A tyrosine on an exposed strand marks the middle of this site on the target, a DUF504 domain-containing protein from Thermoplasmata. A short loop and a phenylalanine lie beside it, with a proline, a histidine and an arginine further along the surface.

Target sequence: MIIRDILNRLRWKGDANFDEVRIWYIDRGAPNDVGVIAGKDVEKIGKSFIYTKGKAIPFHRVIRITYGDEVLFDRFRKDSPESSS

The binder is a helical minibinder of 90 residues that meets the site with its second and third helices.

Starting sequence: SERRMRQVVREEHENYEEQFRREIRKARRQLRQNSSRRARDEILDEFAEKIEGIFGQALQKIMQRLEGEGVDEDDVIDVLAERLNGLLSQ

Here is the predicted structure of the unmutated complex.
Amino acid sequence: MIIRDILNRLRWKGDANFDEVRIWYIDRGAPNDVGVIAGKDVEKIGKSFIYTKGKAIPFHRVIRITYGDEVLFDRFRKDSPESSS
Amino acid sequence: SERRMRQVVREEHENYEEQFRREIRKARRQLRQNSSRRARDEILDEFAEKIEGIFGQALQKIMQRLEGEGVDEDDVIDVLAERLNGLLSQ
């Protein structure tokens, strides 16, 4: 699973700071039906879920992952680099 | 239909609810009794394995009961996860 692979690579990278990770997910009832998980709140990256203290979020609900300013995953953004110069 | 899918999820979750609750209580107790990062990582690894095993059994049964009804597995996962998260929030 691509989302799991991204998060595991960040978790196991030597000097990667997992606290710079942000994860956006579909969360019914939240403002705009979107929740955000800070990297520091991730307790375990499982096979099917991201676990926090009070939630298990299925990977398919994840819509965006960033590391600092870098977007690593965006389910709804099809923004390929333009083939232009 | 969504109504049928939600009914099947509810029925199957009721069959597995005590297993989820037992694992949640166990992990919470172990986390209270252990403060080292190594112990917490081991507790959470076991917790995740158990929860995902129970969830997978329930999901498989639900998908079998809904076979041929045009139900998307991701929708079933979402509804079953909502019920699991209700338990986690307690």
């Amino acid at each position: 699973m691509i989302i799991r692979d991204i998060l595991n690579r960040l978790r196991w990278k030597g000097d990667a700071n997992f606290d710079e990770v942000r994860i956006w997910y579909i969360d019914r009832g939240a403002p705009n039906d979107v929740g955000v998980i800070a990297g520091k709140d991730v307790e375990k990256i499982g096979k099917s879920f991201i676990y926090t203290k009070g939630k298990a979020i299925p990977f398919h609900r994840v819509i965006r992952i960033t590391y600092g300013d870098e977007v690593l995953f965006d389910r709804f953004r099809k923004d390929s680099p333009e083939s232009s110069s | 239909s969504e109504r049928r899918m939600r009914q099947v999820v509810r029925e199957e979750h009721e069959n597995y609810e005590e297993q989820f609750r037992r694992e949640i209580r166990k992990a919470r107790r172990q986390l209270r009794q252990n403060s080292s990062r190594r112990a917490r990582d081991e507790i959470l690894d076991e917790f995740a394995e158990k929860i995902e095993g129970i969830f997978g059994q329930a999901l498989q049964k639900i998908m079998q009961r809904l076979e041929g009804e045009g139900v998307d597995e991701d929708d079933v996962i979402d509804v079953l996860a909502e019920r699991l998260n209700g338990l986690l929030s307690q």

Nothing here has been measured, and every structure and effect on binding is a computed prediction. Each design is built on the best one so far, called the template, and compared with it.

The first design combines D45R, E52V, I77H and L88T. On the binder's helix 2, D45 forms a salt bridge with target K44, while E52 lies against target residues G46 to F49 and hydrogen-bonds to Y51 and the backbone of K47 and S48. On helix 3, I77 rests on target P58 and H60, and L88 on target K55 and A56. For this variant, the predicted strength of binding shrinks sharply. No reliable pose emerges, so there are no new contacts to read. Valine cannot make the glutamate's hydrogen bonds, but any of the swaps could be responsible.

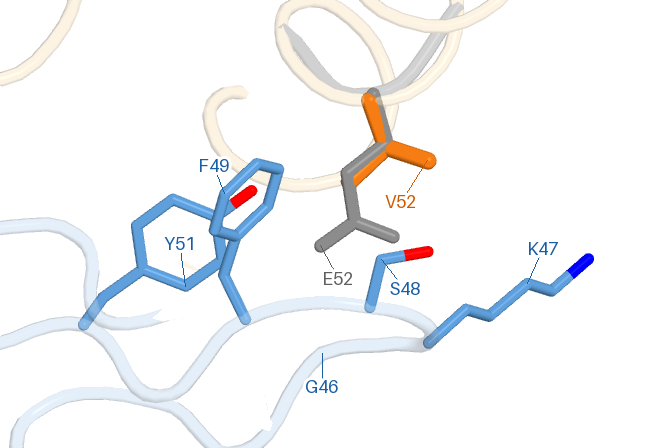
E52V laid onto the template's pose near target G46 to F49 and Y51, with the old side chain gray, the new one orange and target residues blue. In every panel, a dashed line is a polar contact in that particular model; the text goes by what most predictions agree on, which may be fewer bonds.

E52S comes paired with D78Q. Binder E52 holds the target's loop, and binder D78 hydrogen-bonds to target H60 and forms a salt bridge with R61. With both swaps in place, the target is predicted to be engaged far worse than by the template. The binder cannot be placed with confidence. Both replacements are polar but neutral, which suggests that charge or reach matters at one position or both.

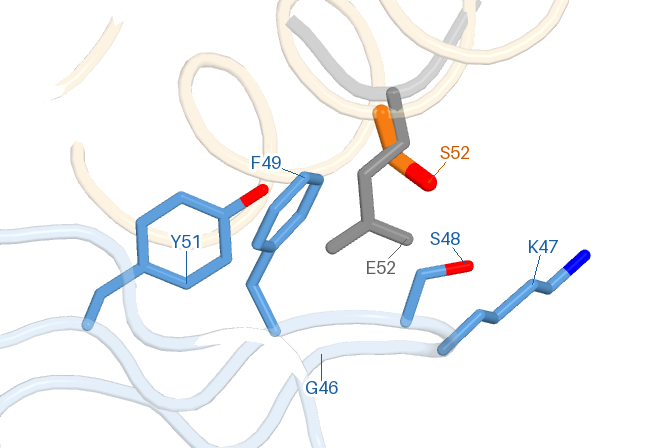
E52S overlaid on the template's pose, with target G46 to F49 and Y51.

D74Y changes a helix 3 aspartate that leans on target H60 and makes a backbone hydrogen bond to it. In the prediction, this swap helps binding, and the design becomes the template. The tyrosine lies against H60, although the hydrogen bond is absent in this model, and binder I51 now touches target Y51. A ring probably offers the histidine a broader surface than aspartate does.

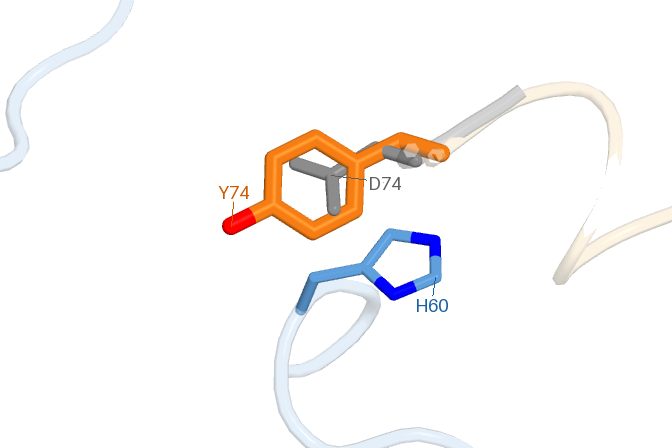
D74Y beside target H60.

D78K reverses the charge of the binder residue that bonds to target H60 and R61. It would seem that this leaves predicted affinity far lower. No dependable complex forms in the model. The likely reason is that lysine gives up the salt bridge and brings a positive charge up to the arginine.

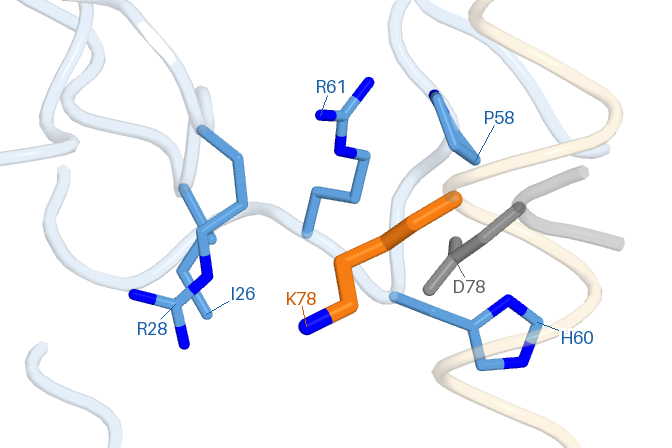
D78K among target I26, R28, P58, H60 and R61.

E52D shortens the binder acid that reaches target Y51 and the loop backbone. For this variant, the computed strength of binding shrinks. Aspartate keeps the hydrogen bonds to target K47 and Y51 but loses the one to S48, along with the packing on G46, S48 and F49. Binder R37 also no longer sits near the like charge of target R11, yet that does not make up the loss. The acid apparently needs glutamate's length to span the loop.

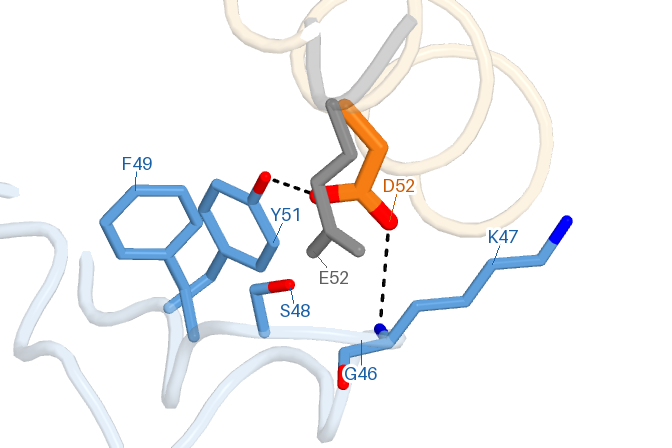
E52D with target G46 to F49 and Y51.

A48G and I77L alter both contact helices. Binder A48 sits against target K44 and Y51, and binder I77 against P58 and H60. With these swaps in place, the modelled target is engaged much less well than by the template, and the pose is uncertain. Glycine removes a packing methyl group and tends to loosen helices, while leucine branches differently from isoleucine. Either could contribute.

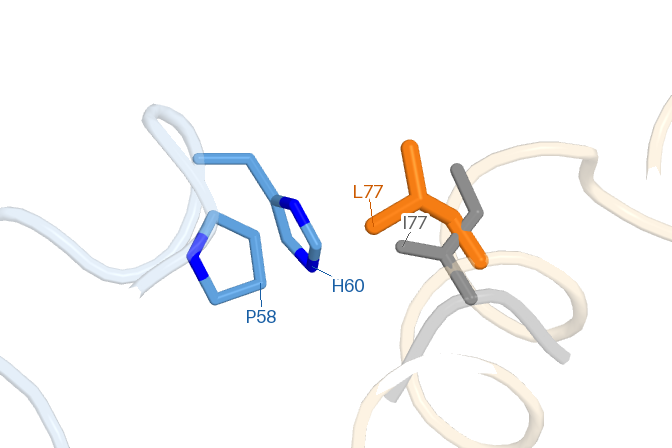
I77L next to target P58 and H60.

D41E and G53E fall on helix 2, at binder positions with no consistent target contact. The pair is predicted to help binding, and both swaps enter the template. Neither glutamate makes a lasting contact in this model, so the contacts do not explain the gain. The close approach of binder R37 to target R11 disappears, but it does so with E52D too. Replacing a glycine may steady the helix, although that swap is not tested alone.

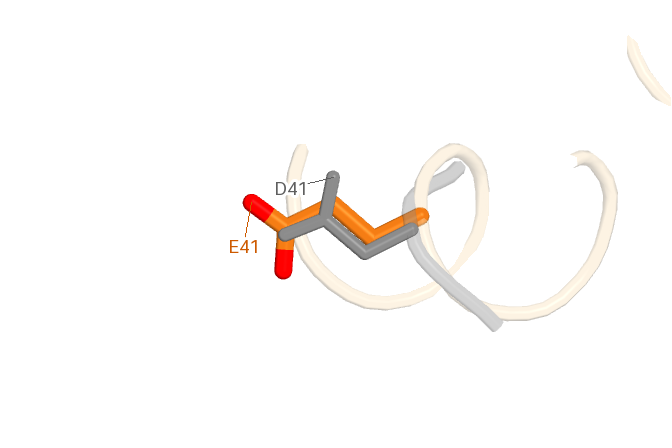
D41E, with no target residue near enough to be drawn.

Another design joins N15R, R37A, Y74D and A81Y. Binder N15, on helix 1, and R37, on helix 2, have no regular partner on the target, whereas Y74 touches target H60 and A81 touches target P58. These swaps would seem to leave computed affinity much lower, with no trustworthy pose. Tyrosine may be too large for the alanine's place against the proline, and Y74D undoes an earlier gain, but the effects cannot be separated.

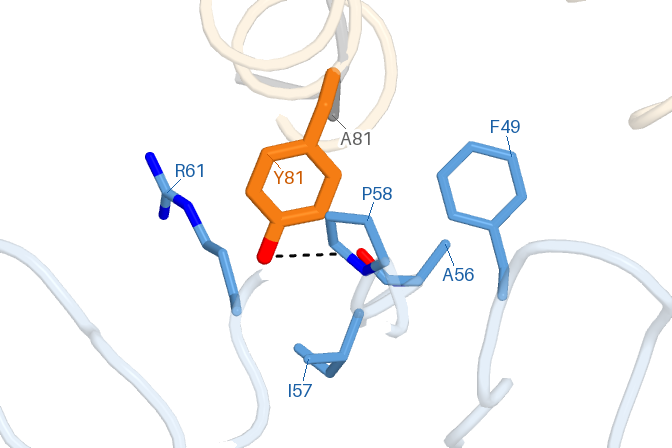
A81Y amid target F49, A56, I57, P58 and R61.

N15R appears again with N34A, D45S and K61P. Of these binder residues, only D45 holds the target, through its salt bridge with K44. N34 lies in a loop and K61 in helix 2. For this variant, the predicted strength of binding grows, and all four swaps pass into the template. Binder S45 hydrogen-bonds to target K44, while binder A48 loses its contact with that lysine. The salt bridge from position 45 thus appears dispensable, but the contacts give no clear reason for the gain and no single swap can claim it. Proline usually disturbs a helix, so K61P is no general recipe.

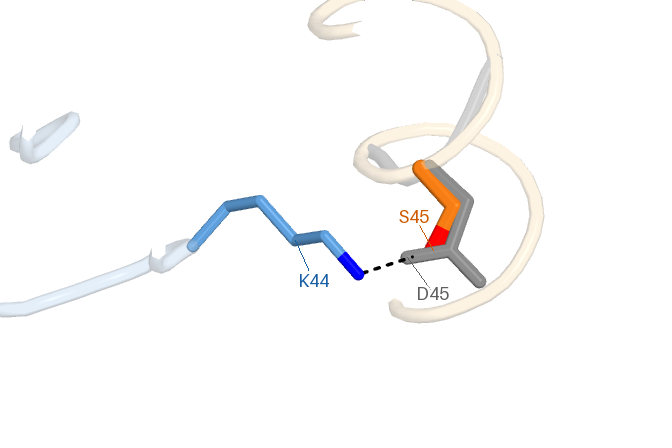
D45S beside target K44.

A48K, E52K, L84E and N85F come together. Binder A48 touches target Y51, and E52 bonds to that tyrosine and the loop. On helix 3, L84 only grazes target A56, while N85 hydrogen-bonds to its backbone. With these in place, the target is expected to be engaged far worse than by the template. The model finds no convincing placement. Plausibly, the new lysines are repelled by target K44 and K47, and phenylalanine cannot supply the asparagine's hydrogen bond.

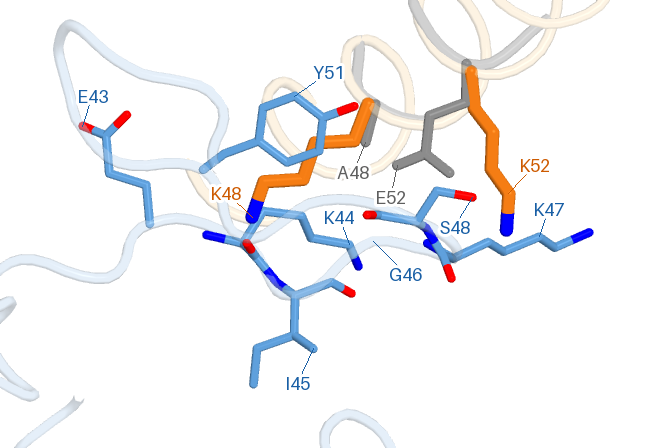
E52K and A48K laid onto the template's pose, with target E43 to S48 and Y51.

F55L replaces the helix 2 ring that rests on target F49. As modelled, the swap hurts binding. Leucine still touches F49, as binder A81 now does, while binder L88 loses contact with target A56. The smaller aliphatic side chain probably matches the target's phenylalanine less well than another ring does.

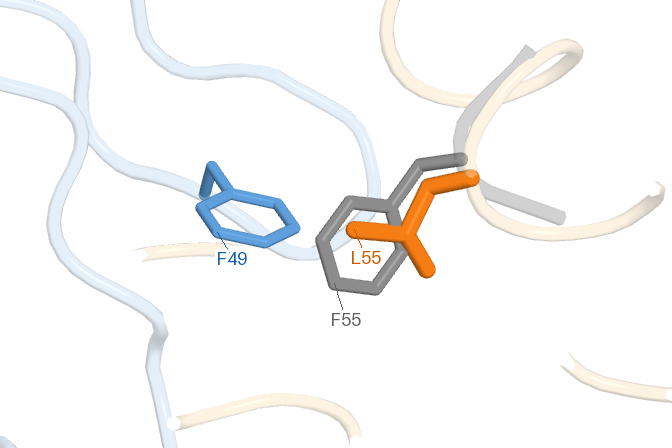
F55L against target F49.

S45E, I51V, E52L and N85D make up the next design. In the template, S45 bonds to target K44, I51 touches target Y51, E52 bonds to that tyrosine and the loop, and N85 bonds to the backbone of target A56. It would seem that the combination leaves predicted affinity far lower. There is no reliable pose to inspect. Leucine cannot make the loop hydrogen bonds and aspartate lacks asparagine's donor group, so lost backbone recognition is a reasonable suspect.

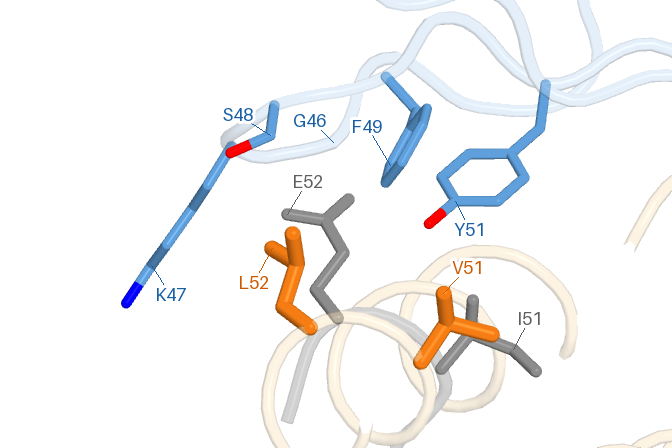
E52L and I51V overlaid on the template's pose near target G46 to F49 and Y51.

I77V trims a methyl group from the binder residue lying on target P58 and H60. For this variant, the predicted strength of binding persists at about the same level, and the template keeps isoleucine. Valine touches the same residues, which suggests that the extra carbon adds little.

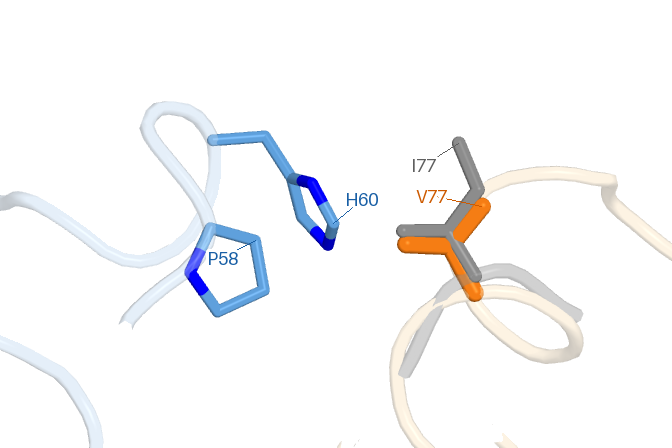
I77V with target P58 and H60.

Y74H exchanges the binder tyrosine that, in the current template, both packs against target H60 and makes a backbone hydrogen bond to it. With histidine in place, the target is predicted to be engaged about as well as by the template, which retains tyrosine. Both contacts survive, consistent with a ring being useful here and the tyrosine hydroxyl optional.

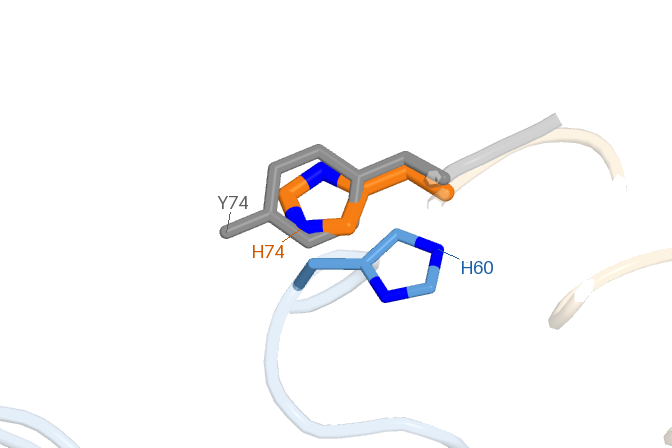
Y74H beside target H60.

I77T and L88W both sit on helix 3, where I77 meets target P58 and H60, and L88 covers target G54, K55 and A56. By the computed result, the pair hurts binding. Those contacts remain, and in addition threonine reaches target F49, tryptophan reaches target Y51, and binder N85 touches target K55. A wider footprint therefore need not be a better one. The cost may come from a hydroxyl in a nonpolar spot or from the bulk of the indole.

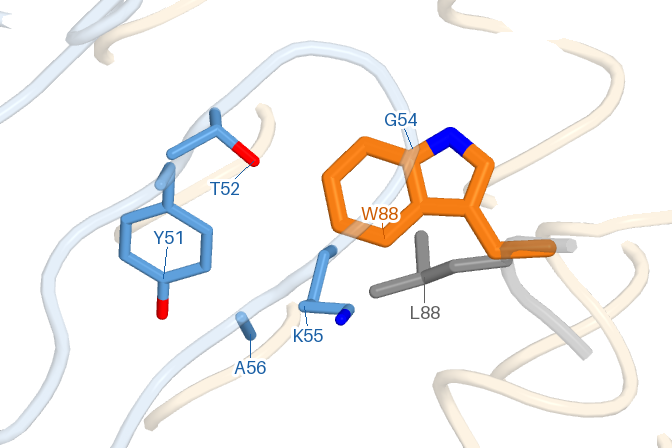
L88W among target Y51, T52, G54, K55 and A56.

Y74N and N85W replace the binder's ring on target H60 and its hydrogen bond to the backbone of target A56. Together they would seem to leave modelled affinity much lower, and no pose is well supported. Losing the ring, losing the bond or crowding the target's strand with tryptophan could each play a part.

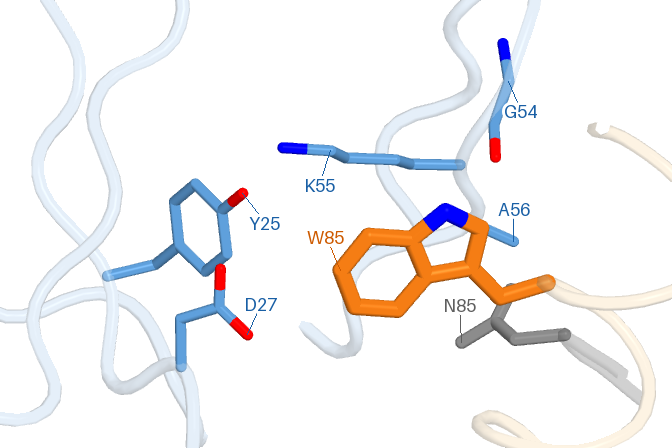
N85W with target Y25, D27, G54, K55 and A56.

The best design overall carries N15R, N34A, D41E, D45S, G53E, K61P and D74Y. It is predicted to bind far better than the starting design, with a confidently modelled interface.

Final sequence: SERRMRQVVREEHERYEEQFRREIRKARRQLRQASSRRAREEILSEFAEKIEEIFGQALQPIMQRLEGEGVDEYDVIDVLAERLNGLLSQ

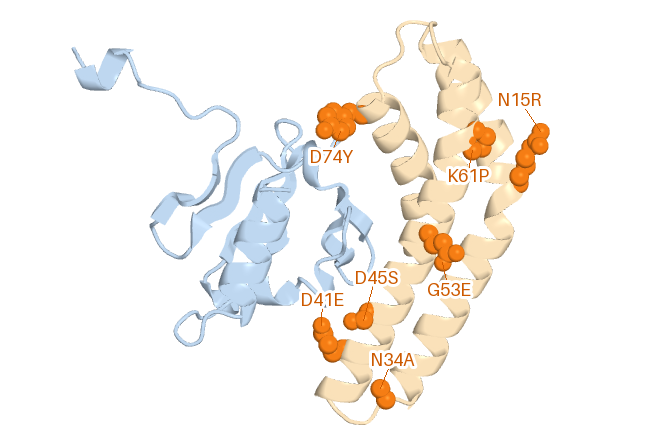
The whole final complex, with the target pale blue, the binder pale orange and side chains that differ from the start as orange spheres.

On helix 2, the predictions favor glutamate at binder position 52, long enough to bond to target Y51 and the backbone of both K47 and S48. Binder F47, A48 and I51 surround the target's tyrosine, and phenylalanine is preferred to leucine at 55, against target F49. At the edge, binder S45 hydrogen-bonds to target K44, and the final model adds salt bridges from binder E41 to K44 and from binder R40 to target E43, none of them tested in isolation.

On helix 3, they favor a tyrosine or histidine ring at 74 against target H60, isoleucine or valine at 77 over target P58, and aspartate at 78 facing target H60 and R61. The small A81, the backbone-bonding N85 and the aliphatic L88 are worth keeping, though they are only ever changed alongside other residues. The clearest things to avoid are a positive charge at 78, a shorter acid at 52 and loss of the ring at 55. Designs that remove the acid at 52 or put large aromatics at 81, 85 or 88 also fare worse in the predictions, although the blame there may be shared with other swaps.